Mutating a nanobody against endoribonuclease YbeY

The target is endoribonuclease YbeY from Streptococcus mutans serotype c.

Target sequence: MYIEMIDETNQVSEEIKNQTLDILEFAAQKTGKEDKEMAVTFVTNERSHELNLKYRDTNRPTDVISLEYKPESSLSFDEEDLADDPDLAEVLTEFDAYIGELFISVDKAREQAQEYGHSFEREMGFLAVHGFLHINGYDHYTPQEEKEMFSLQEEILDAYGLKR

Starting nanobody, numbered sequentially along the chain: EVQLVESGGGVVQPGRSLRLSCAASGFTFKWYVMHWVRQAPGKGLEWIGNIYLGGNTKYNPSLKSLVTISRDDSTNTLYLQMNSLRAEDTAIYYCAREGEGYGGSEDPDYLDSWGKGTLVTVSS

Structure prediction before any mutation:
């Protein structure tokens, strides 16, 4: 998986950036997304507030914002068209690779780590996985969806020794 | 087929250090939690510790000051560094792979693949 990582805060250590990359790479393997691309941006609460208002119409900061990216134009080609134009097939493959982006509030992660009695590393790992699953269509609107999503989150975090 | 091959065992004097290696093949090493376990003569299995994806480690509290586990995902190799070796550290040392699944440490198949072990003898 290709992950573009941007730290707007200049407060995230290389260790945490590498942990985030590793965890998301494993999450992609567990969910069949190894060939996809995404972005992760670390932000302040002020920036999280702006983004949450802009994209979610919610006037407060939040811990992670997940934006699923879908092409605005859905070009549909049958197998004959793709077989006749290998350049078109390559362009469509690259176009479909990008799945979305995460905005993780470093300030909110620190607050939640202190509140819950967890390490900062654990909270950052949790928010990355949680946001990744949301981009990939996992939700927790029903008790059944919540159980499935959190079970997968716990499996991924356990593999990294970041269990609650 | 999954293979785990330990090396680096032998006879060593008390107070010395020793590094064991475990060469892994037949699976994607970087996606598995790996363990070290030992068995002293006439005794049961003793868990030494594990190493998670990303390099976090957990140790048997009785051994934590004497051992260090590391991994090199680029060479598919697991390591055990042992320091200040004592006669009671004489054992067969095994590397093992943690299985995929939600059963945890209580699952009978928790460690689903084992090496044949390497003998370490601490003797003056």
């Amino acid at each position: 998986m290709y992950i573009e990582m941007i730290d707007e805060t200049n407060q995230v250590s290389e260790e945490i950036k590498n942990q985030t990359l590793d965890i998301l790479e494993f999450a992609a393997q567990k969910t069949g997304k190894e060939d996809k691309e995404m972005a992760v941006t670390f932000v302040t609460n002020e920036r999280s507030h702006e983004l949450n208002l802009k994209y979610r119409d919610t006037n407060r900061p939040t811990d992670v914002i997940s934006l699923e990216y879908k092409p605005e134009s859905s070009l549909s080609f049958d197998e004959e068209d793709l077989a006749d134009d290998p350049d078109l097939a390559e362009v469509l493959t690259e176009f479909d690779a990008y799945i979305g982006e995460l905005f993780i509030s470093v300030d909110k992660a620190r607050e939640q780590a202190q509140e819950y009695g967890h390490s900062f590393e654990r909270e950052m790992g949790f928010l990355a996985v949680h946001g990744f699953l949301h981009i990939n269509g996992y939700d927790h609107y029903t008790p059944q969806e919540e159980k499935e999503m959190f079970s997968l989150q716990e499996e991924i975090l356990d593999a990294y020794g970041l269990k609650r | 087929e999954v293979q785990l091959v330990e090396s680096g065992g032998g006879v060593v004097q008390p107070g010395r250090s020793l590094r064991l290696s475990c060469a892994a093949s037949g699976f994607t090493f970087k996606w598995y939690v790996m363990h070290w376990v030992r068995q002293a003569p006439g005794k049961g299995l003793e868990w030494i510790g594990n190493i998670y994806l990303g390099g976090n480690t957990k140790y048997n509290p009785s051994l934590k000051s004497l051992v260090t586990i590391s991994r090199d995902d680029s060479t598919n190799t697991l390591y055990l560094q042992m320091n200040s070796l004592r006669a009671e550290d004489t054992a067969i040392y095994y590397c093992a792979r943690e299985g995929e699944g939600y059963g945890g440490s209580e699952d009978p198949d928790y460690l689903d693949s084992w090496g044949k072990g390497t003998l370490v003898t601490v003797s003056s």

Every structure and binding outcome described here is a computational prediction, and none has been measured.

The first variant carries Y52G in the binder's CDR2, where the tyrosine lies against target residues A159, Y160 and G161. The mutation is computed to be unfavorable, and the starting design remains the incumbent. The glycine variant has no reliable placement on the target. The ring probably supplies a broad surface over the end of a target helix, which glycine cannot replace.

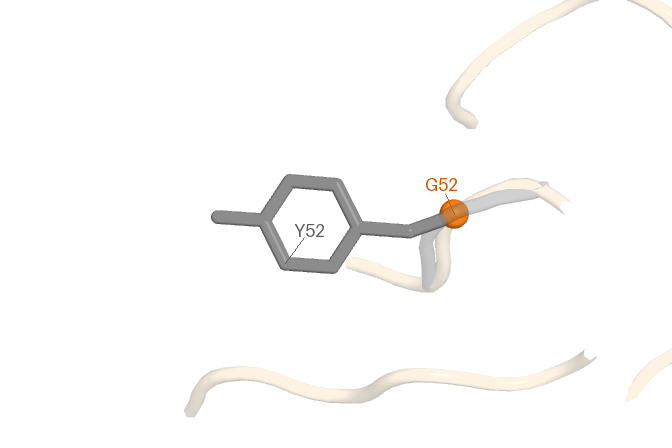
Binder mutation Y52G, with the old side chain gray and the new residue orange; target residues are blue in close-ups, but none is near enough to appear here. Throughout, dashed lines are the polar contacts of just the one model drawn; a bond that most other predictions lack is treated as absent in the text.

K30R changes a CDR1 lysine that only grazes target E25. This variant is superior by the score and becomes the incumbent. R30 forms salt bridges with target D22 and E25, which sit about one helical turn apart. The likely advantage is that arginine's broad guanidinium group can engage both carboxylates more readily than lysine's single amine.

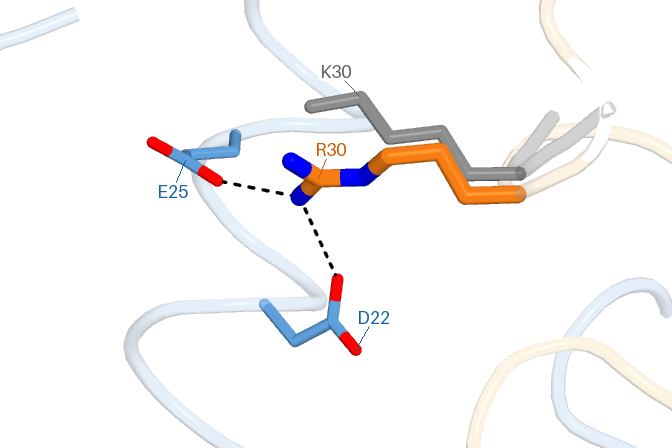
Binder mutation K30R with target D22 and E25.

The next variant combines L53V, N56S and Y110G. In CDR2, L53 rests against target F26, A159 and Y160 and shares a backbone hydrogen bond with A159, while N56 hydrogen-bonds to the backbone of target Y160. Y110, in CDR3, has no consistent target contact. The combination is far inferior by the score and is dropped. No dependable pose emerges. Shortening both CDR2 side chains may loosen the interface, and losing Y110 may disturb CDR3, but these effects cannot be separated.

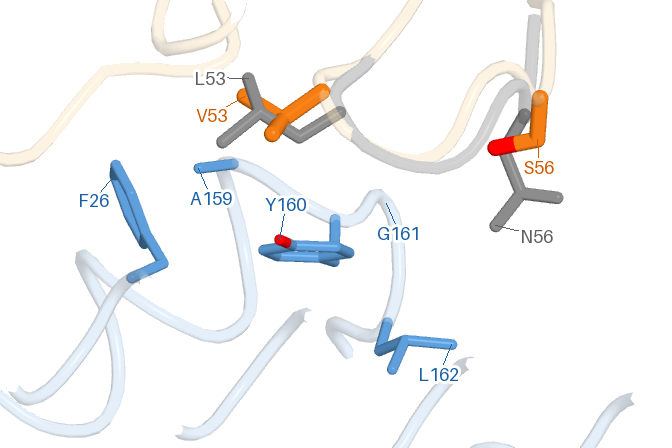
Binder mutations L53V and N56S with target F26, A159, Y160, G161 and L162.

Y102G removes a CDR3 ring that leans on target E155. The change is computed to be favorable, so the incumbent now carries R30 and G102. The glycine makes no lasting contact with the target, so the contacts do not explain the gain. One possibility is that the loop settles more easily without a bulky ring beside the acidic side chain.

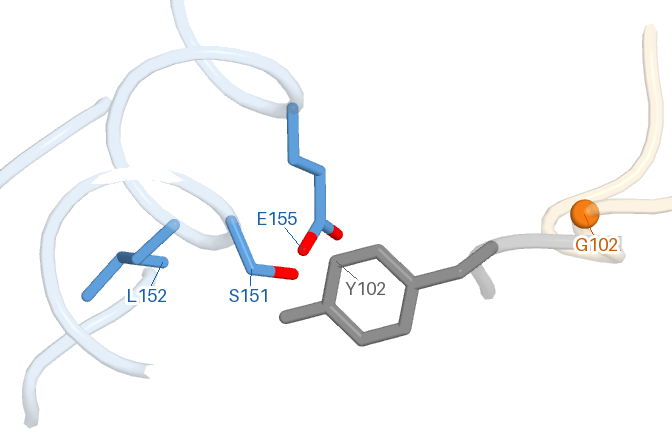
Binder mutation Y102G with target S151, L152 and E155.

R30N, Y52F and L53W are then made together. They replace the binder arginine that pairs with target D22 and E25, and the CDR2 residues that cover target F26 and A159 through G161. The result is computed to be strongly unfavorable, and the incumbent stands. The complex cannot be modelled with confidence. Asparagine gives up the positive charge, phenylalanine loses a hydroxyl, and tryptophan may be too large for the leucine's space; any of these could contribute.

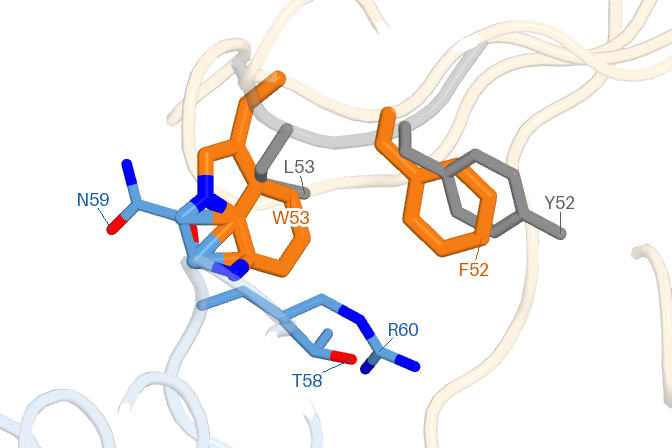
Binder mutations L53W and Y52F, with the earlier binder overlaid on the variant's pose and target T58, N59 and R60 drawn.

V33I enlarges a CDR1 valine that touches target A159. By the score the variant is about level with the incumbent, and it is not kept. I33 touches the same alanine, which suggests that there is room for the extra carbon but nothing new for it to reach.

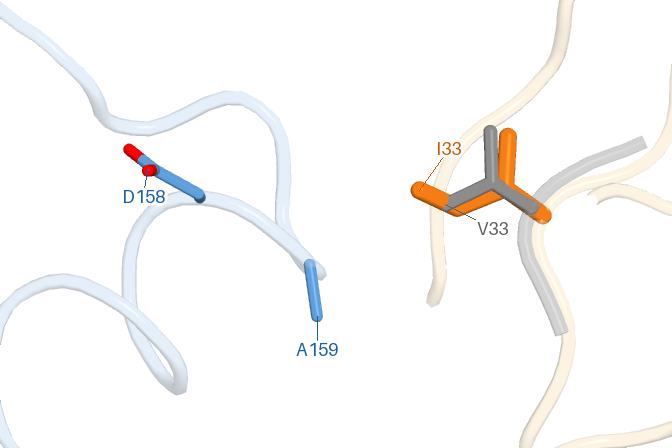
Binder mutation V33I with target D158 and A159.

Another variant joins V33I with N56R and G102L. In the incumbent, V33 meets target A159, N56 bonds to the backbone of target Y160, and G102 has no regular partner. The set is computed to be roughly neutral, leaving the incumbent in place. I33 stays on A159, R56 trades the backbone bond for a hydrogen bond to target Q19 and packing against target L162, and L102 lies on target E155. Gains and losses may cancel, or each may be small. Either way, the added contacts bring no clear gain in predicted binding.

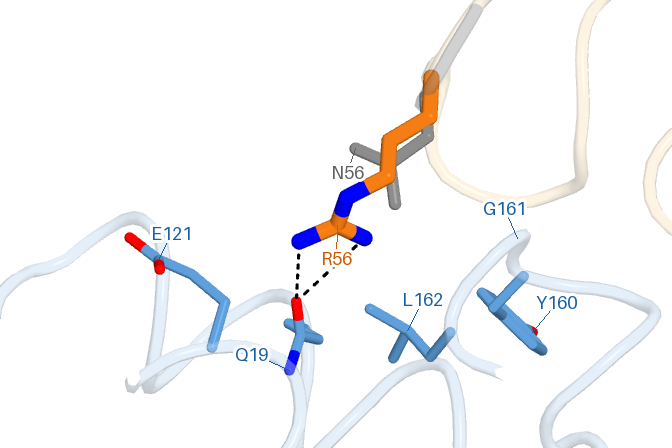
Binder mutation N56R with target Q19, E121, Y160, G161 and L162.

N56L replaces the CDR2 amide that bonds to the backbone of target Y160 with a nonpolar group of similar size. The variant is inferior by the score and is set aside. L56 rests against target G161, but the hydrogen bond is gone. Since arginine, which finds another hydrogen bond, is tolerated in the preceding combination, this position seems to prefer a polar side chain.

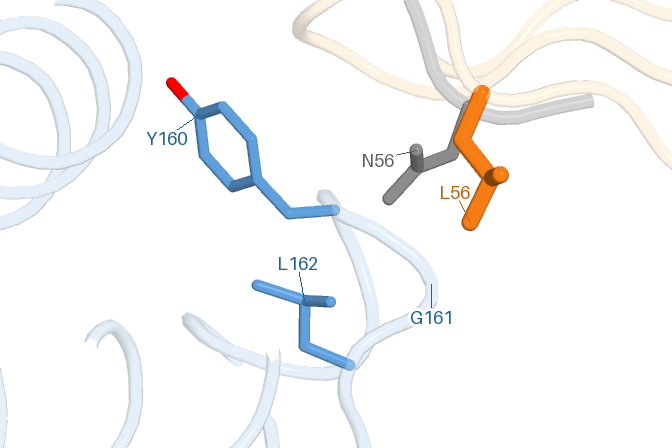
Binder mutation N56L with target Y160, G161 and L162.

Next come R30K, L53V and D112A in one variant. Binder R30 bridges target D22 and E25, L53 sits against target F26, A159 and Y160, and D112 in CDR3 makes no persistent target contact. Together the mutations are computed to be highly unfavorable, and none is retained. The prediction gives no trustworthy pose. Returning to lysine undoes an earlier gain, and L53V again accompanies a large loss, although its share cannot be distinguished from those of the other mutations.

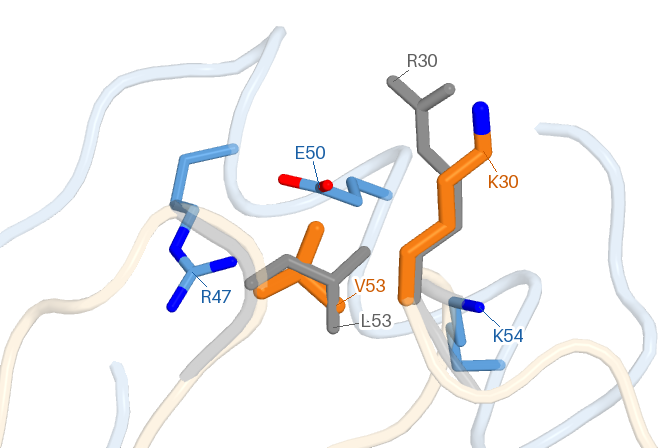
Binder mutations L53V and R30K, with the earlier binder overlaid on the variant's pose and target R47, E50 and K54 drawn.

V33W, Y52V and L53I alter the binder residues gathered around target A159, with Y52 and L53 also touching Y160 and, respectively, G161 and F26. By the score this variant is far inferior, so the incumbent is unchanged. Its position on the target is uncertain. A much larger residue at 33, a smaller one at 52 and different branching at 53 plausibly spoil the fit around the helix end, though no single mutation can be blamed.

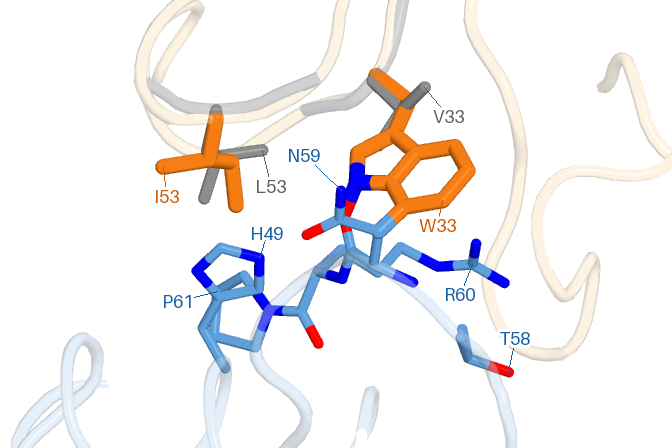
Binder mutations L53I and V33W, with the earlier binder overlaid on the variant's pose and target H49, T58, N59, R60 and P61 drawn.

G103Y adds a ring at a CDR3 position that has no stable target contact. The mutation is computed to be unfavorable, and glycine stays. Y103 hydrogen-bonds to target E155 and lies against both E155 and D158, so the loss comes despite new contacts. Partly burying those carboxylates may cost more than it returns, or the loop may need glycine's flexibility.

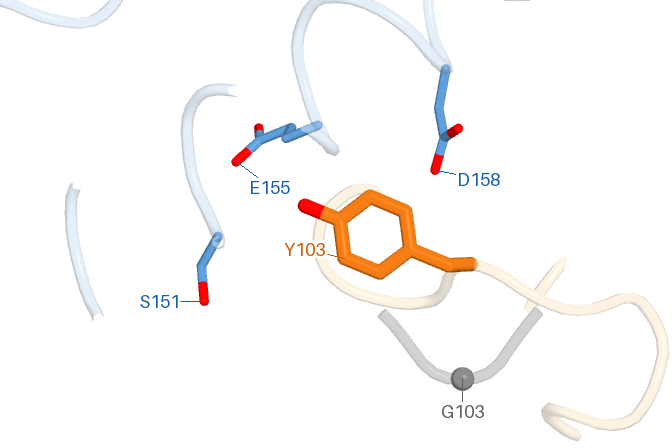
Binder mutation G103Y, with the earlier binder overlaid on the variant's pose and target S151, E155 and D158 drawn.

L53I is now made alone, at the CDR2 leucine that contacts target F26, A159 and Y160. It is inferior by the score, and leucine is retained. I53 keeps all those partners as well as the backbone hydrogen bond with A159, so the contacts offer no explanation. The position may be sensitive to fine shape, with branching next to the backbone fitting less well. A need for leucine's shape would also agree with the losses in the combinations containing valine, isoleucine or tryptophan here.

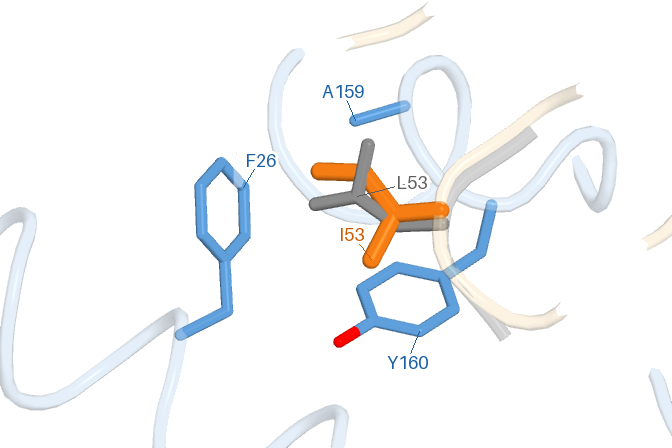
Binder mutation L53I with target F26, A159 and Y160.

V33I is tried with G99A and D109E. Binder V33 touches target A159, while G99 and D109, both in CDR3, have no sustained contact with the target. This variant is superior by the score, and all three mutations pass into the incumbent. I33 still meets A159, and neither A99 nor E109 gains a steady partner. Because V33I alone is about neutral, the gain probably involves one or both CDR3 mutations, perhaps through loop shape or in concert with I33.

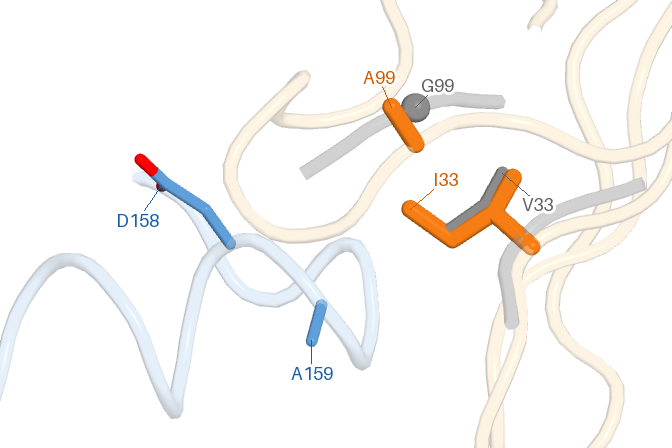
Binder mutations V33I and G99A with target D158 and A159.

L111F changes a CDR3 leucine that does not consistently touch the target. The substitution is computed to be unfavorable and is not carried forward. F111 makes no steady contact either, so any cause is presumably indirect, such as the larger ring disturbing packing at the base of the loop.

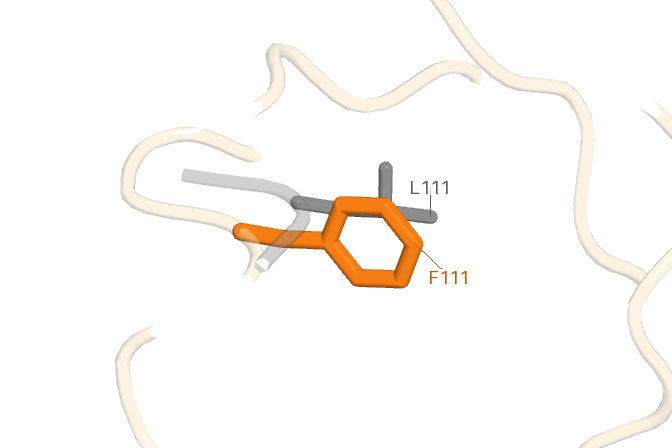
Binder mutation L111F, with no target residue near enough to be drawn.

The best design overall carries K30R, V33I, G99A, Y102G and D109E. It is far superior to the starting nanobody by the score, and its interface is predicted with moderate confidence.

Final sequence: EVQLVESGGGVVQPGRSLRLSCAASGFTFRWYIMHWVRQAPGKGLEWIGNIYLGGNTKYNPSLKSLVTISRDDSTNTLYLQMNSLRAEDTAIYYCAREAEGGGGSEDPEYLDSWGKGTLVTVSS

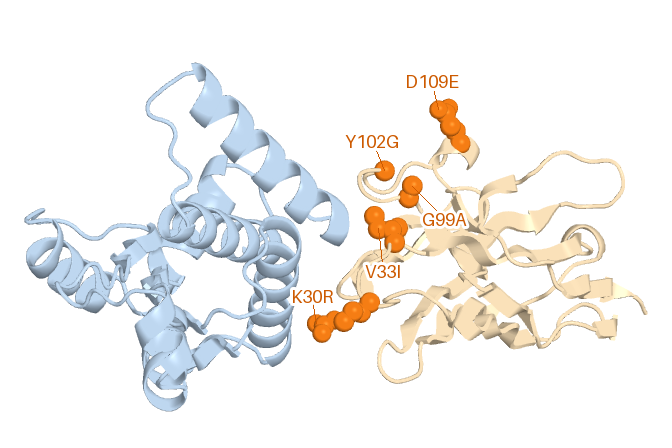
The whole final complex, with the target pale blue, the binder pale orange and the side chains that differ from the start as orange spheres.

The predictions favor a binder that uses CDR1 and CDR2 to cover target F26 and the helix end at A159 through G161, while pairing with the acidic residues nearby. At binder position 30 they prefer arginine to lysine, for reaching target D22 and E25. They also favor tyrosine at 52, leucine at 53, and a modest aliphatic residue, valine or isoleucine, at 33. Position 56 appears to need a hydrogen-bonding side chain, and in the final model N56 bonds to target E121 as well as the Y160 backbone. Binder W31 lies against target E25, F26 and Q29 in both the starting and final models, but no variant tests it.

In CDR3 the predictions favor glycine over tyrosine at 102 and 103, and the backbone of G103 hydrogen-bonds to target K163 in the final model. Binder A99 and E109 are supported only as a set with I33. The changes they disfavor are removing the ring at 52, reshaping L53 even conservatively, placing nonpolar leucine at 56, enlarging L111 to phenylalanine, and pressing tyrosine against the target's acidic surface at E155 and D158.